# Editing a nanobody against the XerD-like core-binding domain

The target is the core-binding (CB) domain of the XerD-like tyrosine recombinase from Streptococcus pneumoniae.

Target sequence: MRDRISAFLEEKQGLSVNSKQSYKYDLEQFLDMVGERISETSLKIYQAQLANLKISAQKRKISACNQFLYFLY

Starting nanobody, numbered sequentially along the chain: DVQLVESGGGLVQPGGSLRLSCAYSGSVYHVNYVDWYRQAPGKERELVAGISRFLGSSADSTNYADSVKGRFTISRDSAKNTVYLQMNSLKPEDTAVYYCNAEILRRGDDYDYWGQGTQVTVSS

Computed backbone of the complex, before any changes:
Amino acid sequence: MRDRISAFLEEKQGLSVNSKQSYKYDLEQFLDMVGERISETSLKIYQAQLANLKISAQKRKISACNQFLYFLY
Amino acid sequence: DVQLVESGGGLVQPGGSLRLSCAYSGSVYHVNYVDWYRQAPGKERELVAGISRFLGSSADSTNYADSVKGRFTISRDSAKNTVYLQMNSLKPEDTAVYYCNAEILRRGDDYDYWGQGTQVTVSS
Repeated sequence: MRDRISAFLEEKQGLSVNSKQSYKYDLEQFLDMVGERISETSLKIYQAQLANLKISAQKRKISACNQFLYFLY
Repeated sequence: DVQLVESGGGLVQPGGSLRLSCAYSGSVYHVNYVDWYRQAPGKERELVAGISRFLGSSADSTNYADSVKGRFTISRDSAKNTVYLQMNSLKPEDTAVYYCNAEILRRGDDYDYWGQGTQVTVSS
């Protein structure tokens, strides 16, 4: 699954190096929390854990994760 | 492309209620989040409430500014492509132009959209 992060970022030609690094960090944390088999249940658990972060951080993570989920499926 | 249209603003007395609507239309694959902002004259735009959802999930997450907690409720009706802001126990300090802002996933990328705004005036 983590090799899919690299493939996803390679398709993001319009992103700066810093933006890709930020996406990579967020997506690696996402996979650490949800595991290799992404499910509605694991997404709910991850979302609940994000609630402790500042709203801006929550939004950045949701944005990156949704683009990655779209790429996967 | 995508359009956001707010409606439901108006003049109301203190203690009254209003429901704002943010209707979205166009090429929408997924709505990552919708936020309501407000801006009173001479003040900076401030976040009021937000609603977000992961792709593949049926559950929304919500957040509220401290000044509106317990009085305002954000909700989504996906069948109508609309996000609502129910505003109860309105106070004069809630007077502002209210804007909806959405981040929408289209063709694998996220795009930011703003509505035109709707005026809410709370006055006796």

All structures and binding changes here are computed predictions, not laboratory measurements.

## Round 1: R53G + F54L

In the binder's CDR2 loop, R53 hydrogen-bonds through its backbone to target N66, while F54 rests against target L43, Y46, Q47, L50, I62 and C65. Does R53G + F54L weaken predicted binding?

Result: No, it strengthens it. This design becomes the reference, the best so far, on which further edits are made and judged.

G53 keeps the backbone bond. L54 gives up target L50 and C65, but its backbone now hydrogen-bonds to target Q47, as do binder S57, A59 and S61. Smaller residues may let the loop settle around Q47, though neither edit can be credited alone.

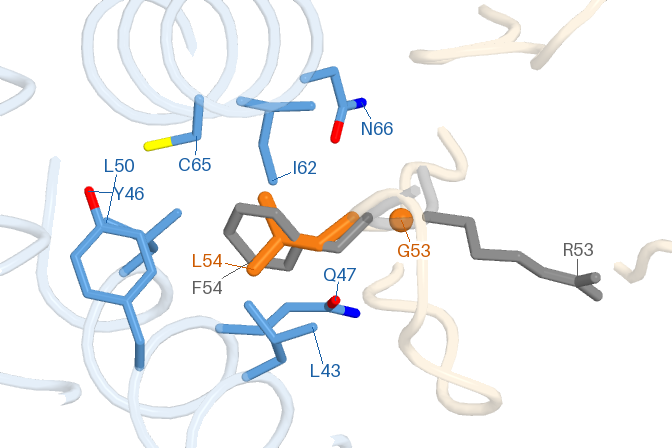
R53G + F54L, with old side chains in gray, new in orange and target residues, including L43, Q47, I62 and N66, in blue. Throughout, dashed lines are the polar contacts of just the one model drawn; the text counts only contacts that most of the models share.

## Round 2: L54W + R107T

Binder L54 touches target L43, Y46, Q47 and I62, while R107 in CDR3 only grazes target Y70. Is L54W + R107T expected to increase affinity?

Result: No; a large decrease is expected, and the reference stands.

W54 also reaches target F30, L50 and C65, yet binder S57, A59 and S61 lose their bonds to target Q47. T107 stays peripheral. The bulky ring plausibly displaces the loop, so touching more residues need not mean fitting better.

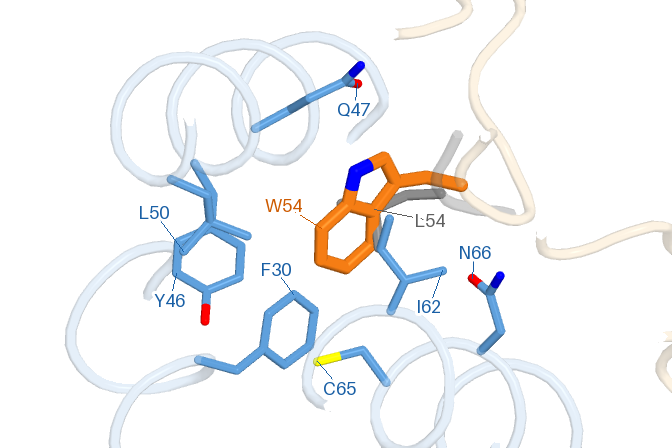
L54W among target F30, Y46, Q47, L50, I62 and C65.

## Round 3: L54I + G56D

Binder L54 occupies the largely nonpolar patch around target L43 and I62, and G56 skims target E40 and L43. How does L54I + G56D change predicted binding?

Result: It leaves binding about as is, so neither edit is kept.

I54 retains leucine's contacts and adds target C65. D56 hydrogen-bonds to target Y73, while binder L55 loses target Y70. Isoleucine seems a workable substitute, although gains and losses may cancel.

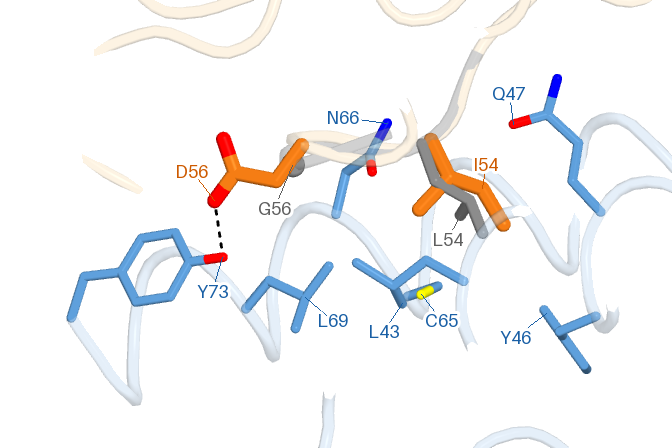
L54I + G56D with target L43, Y46, Q47, C65 and Y73.

## Round 4: Y33M + L105Y

Y33 in CDR1 lies against target K59, and L105 in CDR3 against target N66 and Y70. How would Y33M + L105Y change engagement with the target?

Result: It weakens modelled engagement, and both edits are dropped.

M33 keeps target K59 and adds I62. Y105 keeps target Y70 but loses N66, and binder G108 loses its backbone bond to target K12. New CDR3 hydrogen bonds to target S63 and Q67 apparently do not compensate. Either edit could be responsible.

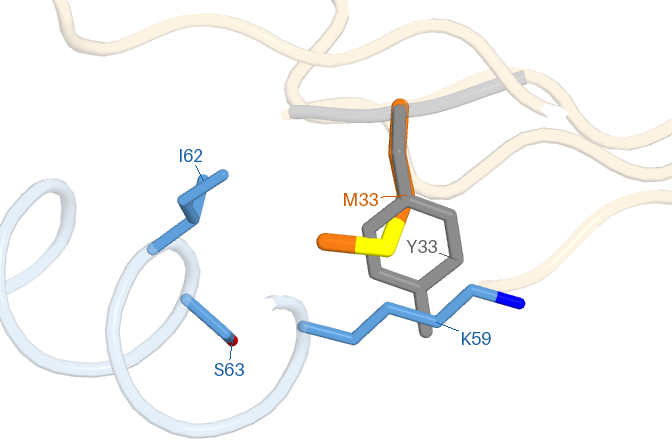
Y33M beside target K59, I62 and S63.

## Round 5: D110A

D110 in CDR3 touches target Q67 and hydrogen-bonds to it. Does D110A weaken predicted binding?

Result: No, it strengthens it, and D110A joins the reference.

A110 still touches target Q67, without the hydrogen bond. A carboxylate is costly to pull partly out of water, and a bond to a neutral glutamine may not have repaid that cost.

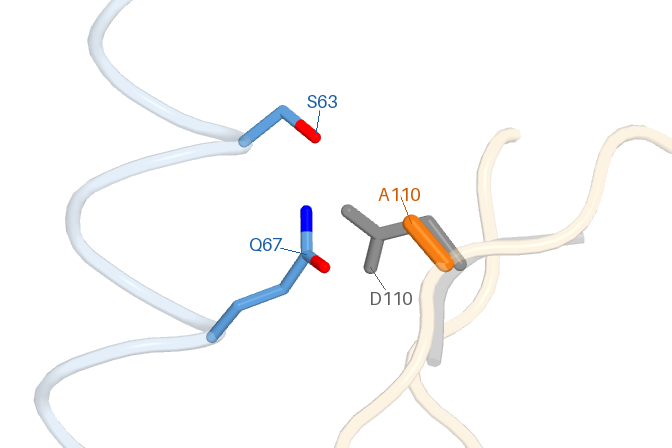
D110A next to target S63 and Q67.

## Round 6: L55Y

L55 in CDR2 nestles against target L69 and Y70, with its backbone bonded to target N66. Is L55Y expected to increase affinity?

Result: No; a decrease is expected, so leucine stays.

Y55 preserves the backbone bond but loses both nonpolar partners. The longer, more polar tyrosine probably cannot sit where leucine does.

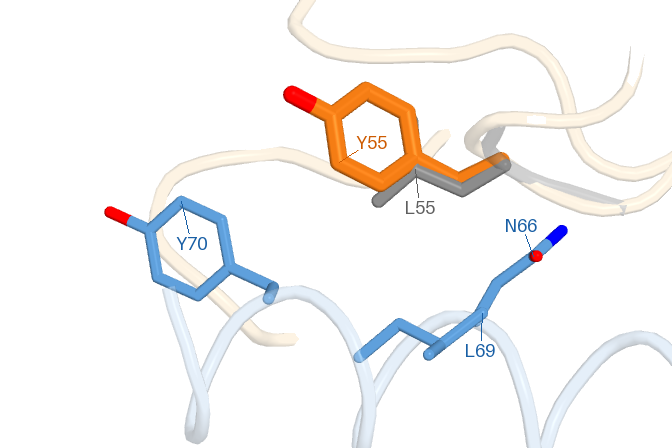
L55Y with target N66, L69 and Y70.

## Round 7: L105K

In the current reference, binder L105 lies across target N66, Q67 and Y70. Briefly, what does L105K do to binding?

Result: It erodes predicted binding and is set aside.

K105 touches target Q67 and Y70 and hydrogen-bonds to Q67, but leaves N66. Binder G108 and A110 lose their contacts with target K12 and Q67, respectively. A flexible, charged chain seems to support this loop less well than leucine.

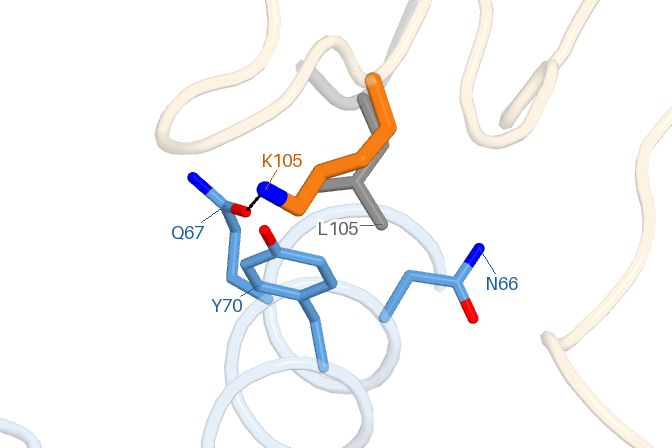
L105K against target N66, Q67 and Y70.

## Round 8: Y29F + A110T

Y29 in CDR1 leans on target Y70, and binder A110 on target Q67. How would Y29F + A110T change engagement?

Result: Computed engagement is essentially unchanged, and the reference stays.

Both contacts survive. This suggests that the hydroxyl of Y29 is dispensable and that position 110 accepts another small, uncharged residue.

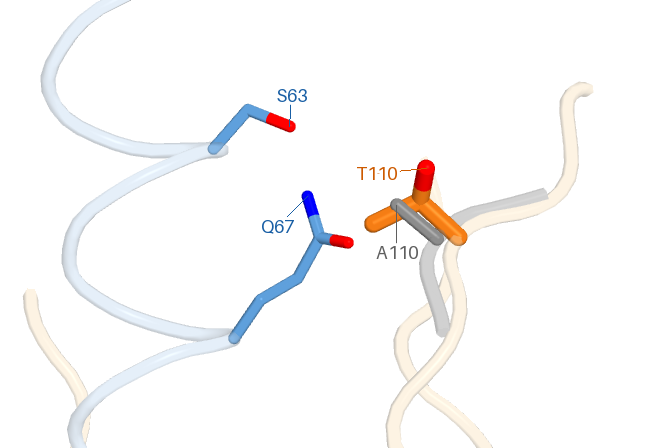
A110T near target S63 and Q67.

## Round 9: E103D

E103 in CDR3 hydrogen-bonds to target S63. Does E103D weaken binding?

Result: No, predicted binding looks unaffected. The edit is not carried forward.

D103 makes the same bond, so the shorter acid appears to have enough reach. Binder N32 now touches target S63 and binder S52 touches target I62, without evident benefit.

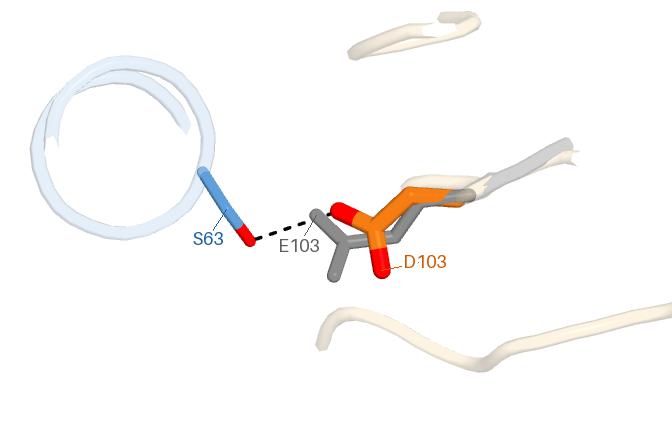
E103D facing target S63.

## Round 10: G56P + S57Y

In CDR2, G56 brushes target E40 and L43, while S57 touches target L43 and K44 and hydrogen-bonds to Q47. Is G56P + S57Y expected to raise affinity?

Result: No; affinity is expected to fall, and the pair is discarded.

P56 makes little contact, and Y57 trades serine's partners for target E40. Binder L54 loses target L43, binder L55 loses target Y70, and binder S58 loses its bond to target E40. Proline's rigidity, tyrosine's bulk or both may distort the turn.

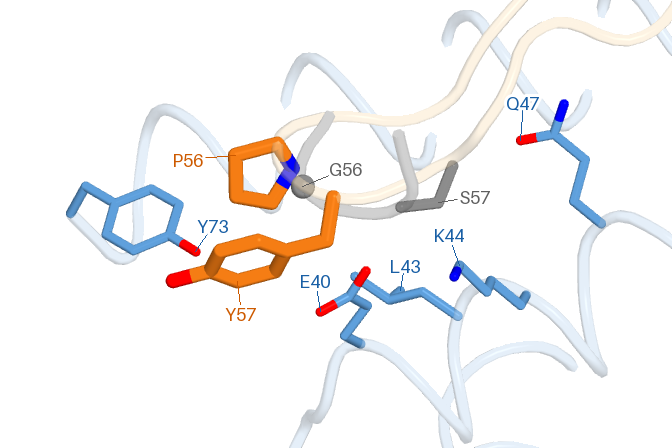
G56P + S57Y with target E40, L43, K44 and Q47.

## Round 11: L105G

Glycine removes the side chain with which binder L105 meets target N66, Q67 and Y70. In short, how does L105G change binding?

Result: It erodes modelled binding, so L105 remains.

G105 has no lasting contact with the target. The lost nonpolar surface is the likely cause, perhaps along with a floppier loop.

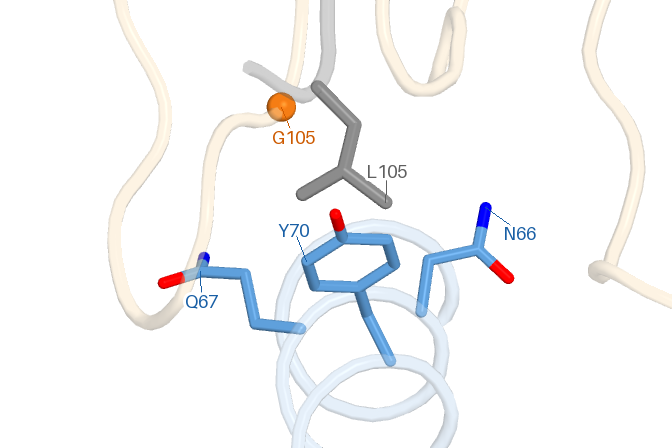
L105G opposite target N66, Q67 and Y70.

## Round 12: G108V + A110E

In CDR3, the backbone of G108 bonds to target K12, and A110 touches target Q67. How would G108V + A110E change engagement?

Result: It weakens predicted engagement, and neither edit is kept.

V108 loses the bond to target K12, while E110 touches target S63 and hydrogen-bonds to Q67. The outcome fits the idea that an acid at 110 is costly even when bonded, but valine could equally be the cause.

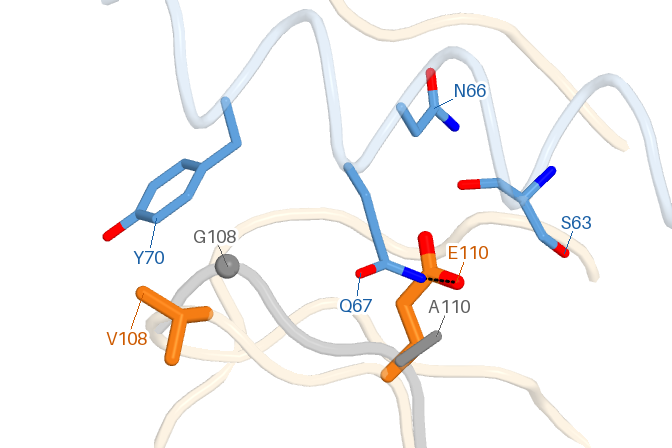
G108V + A110E alongside target S63, N66, Q67 and Y70.

## Round 13: L55K + S57E

Binder L55 covers target L69 and Y70, and binder S57 sits by target L43 and K44, bonded to Q47. Does L55K + S57E weaken predicted binding?

Result: Yes, it does. The reference stands.

K55 retains only the backbone bond to target N66. E57 bonds to the backbone of target K44 instead of to Q47, and binder S58 and A59 lose contacts too. Long, charged chains seem ill suited here, though their separate effects are unknown.

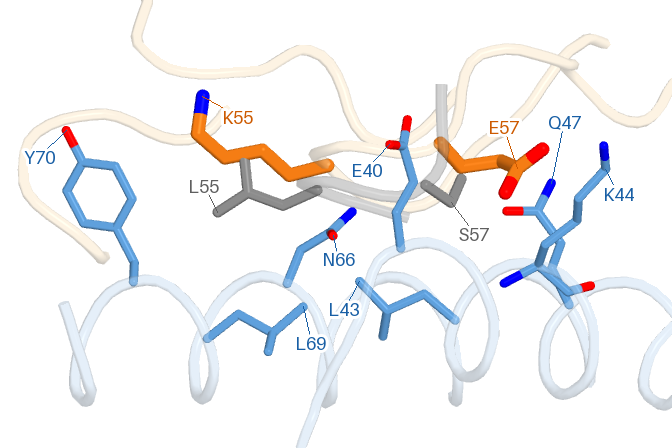
L55K + S57E with target K44, Q47, N66, L69 and Y70.

## Round 14: Y33L + E103R

Binder Y33 rests on target K59, and binder E103 bonds to target S63. Is Y33L + E103R expected to increase affinity?

Result: No; a decrease is expected, and both edits are dropped.

L33 still meets target K59, but R103 hardly reaches target S63. The lost hydrogen bond may matter, as may the reversed charge or the missing aromatic ring.

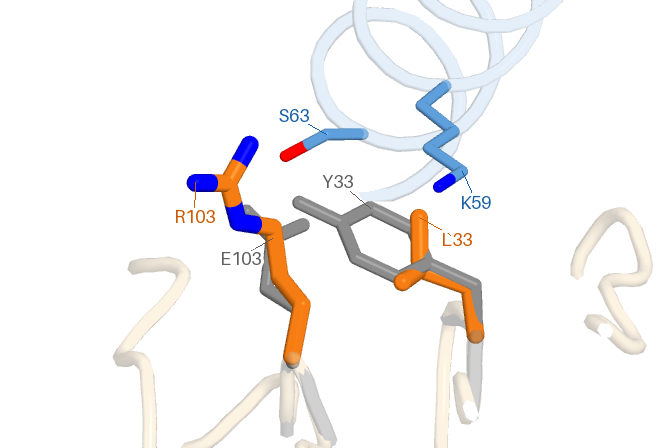
Y33L + E103R by target K59 and S63.

## Round 15: Y33K + L105F

Binder Y33 contacts target K59, while binder L105 spans target N66, Q67 and Y70. Put briefly, how does Y33K + L105F change binding?

Result: It erodes predicted binding severely, leaving the reference in place.

K33 lies against target K59, where like charges probably repel. F105 keeps target Q67 and Y70 but loses N66, and binder L55 shifts from target Y70 to N66. Both edits may contribute.

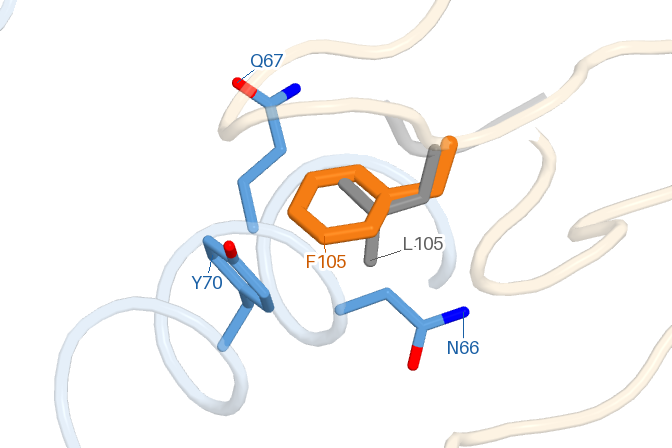
L105F beside target N66, Q67 and Y70.

## Round 16: S52L

S52 in CDR2 makes only glancing contact with target Q47 and I62. How would S52L change engagement?

Result: It leaves modelled engagement about the same, and serine is retained.

L52 now rests on target I62. Added nonpolar contact often helps, and the contacts do not explain why it brings no gain here.

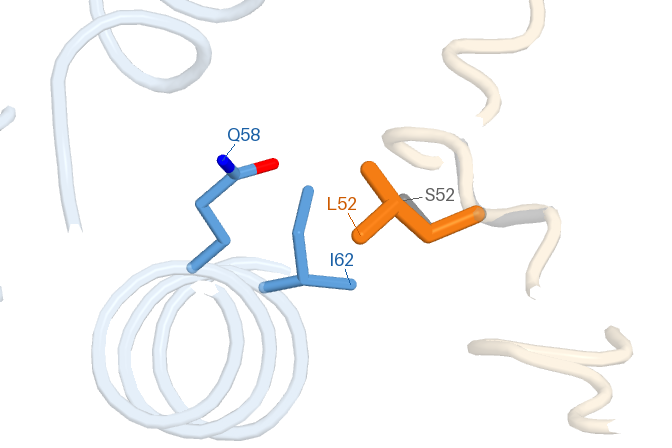
S52L near target Q58 and I62.

## Round 17: S58Q + G108A

S58 in CDR2 hydrogen-bonds to target E40, and the backbone of binder G108 to target K12. Does S58Q + G108A weaken binding?

Result: No, computed binding looks unaffected. The reference is unchanged.

Q58 touches target E40 without the bond. A108 keeps its bond to target K12 and, along with binder R107, gains contact with target Y70. A methyl group apparently fits at 108.

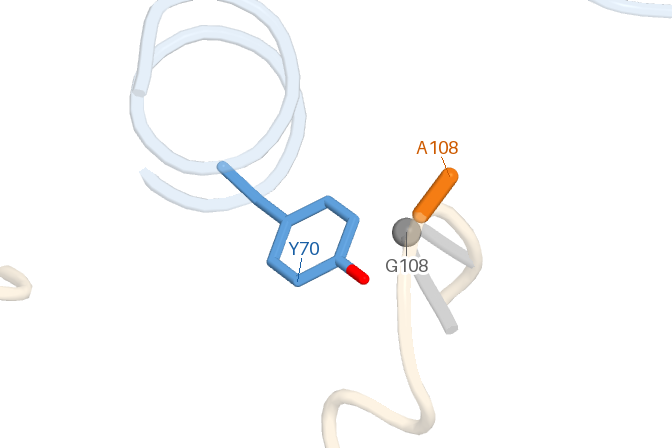
G108A next to target Y70.

## Round 18: Y29V + G53I

Binder Y29 touches target Y70, and the backbone of binder G53 bonds to target N66. Is Y29V + G53I expected to increase affinity?

Result: No; little change is expected, and the pair is not adopted.

Both interactions persist. Binder H30 gains a bond to target N66, while binder L54 loses target Y46 and its backbone bond to Q47. Position 53 may tolerate varied side chains because it binds through its backbone.

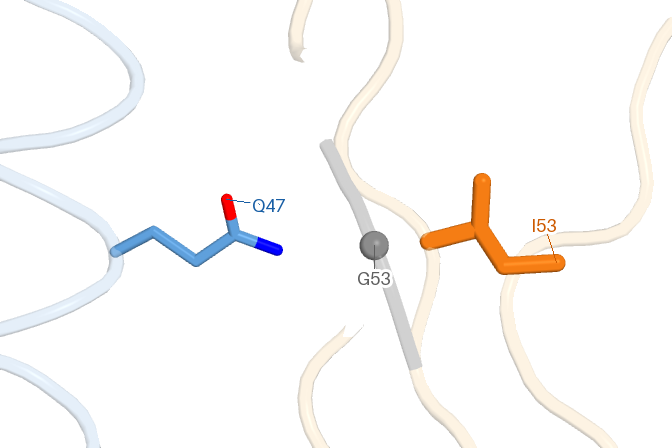
G53I with target Q47.

## The resulting design

The best design overall carries R53G + F54L + D110A and is predicted to bind far better than the starting nanobody, with a confidently modelled interface.

Final sequence: DVQLVESGGGLVQPGGSLRLSCAYSGSVYHVNYVDWYRQAPGKERELVAGISGLLGSSADSTNYADSVKGRFTISRDSAKNTVYLQMNSLKPEDTAVYYCNAEILRRGDAYDYWGQGTQVTVSS

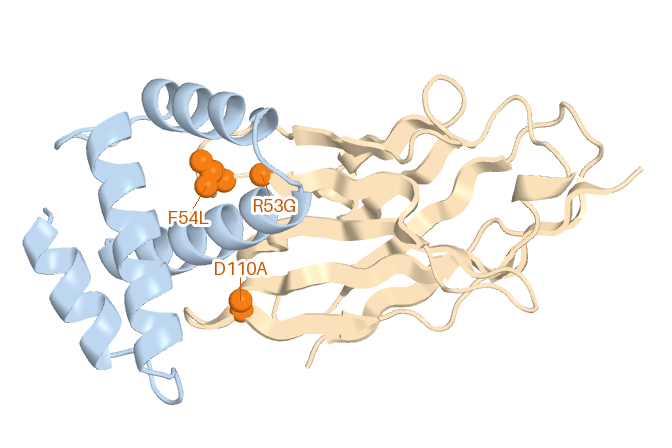
The whole final complex, with the target pale blue, the binder pale orange and the side chains changed by R53G + F54L + D110A as orange spheres.

## What this target wants from a binder

The predictions favor medium-sized aliphatic side chains at the main packing sites: leucine or isoleucine at binder 54 against target L43, Y46 and I62, leucine at 55 against target L69 and Y70, and leucine at 105 across target N66, Q67 and Y70. Designs with aromatic residues at these positions fare worse, as do those with lysine at 55 or 105 or glycine at 105.

Around them, the favored design bonds to target Q47 through binder L54, S57, A59 and S61, and to target N66 through binder N32 and the CDR2 backbone. Binder D35 and D109 form salt bridges with target K59 and K12, respectively, though no edit tests them.

The predictions also favor a small, uncharged residue over an acid at binder 110, and accept either acid at 103. Less certainly, since the evidence comes from paired edits, they favor tyrosine at 33, serine at 57 and glycine or alanine at 108, and argue against proline at 56 and positive charge at 33 or 103.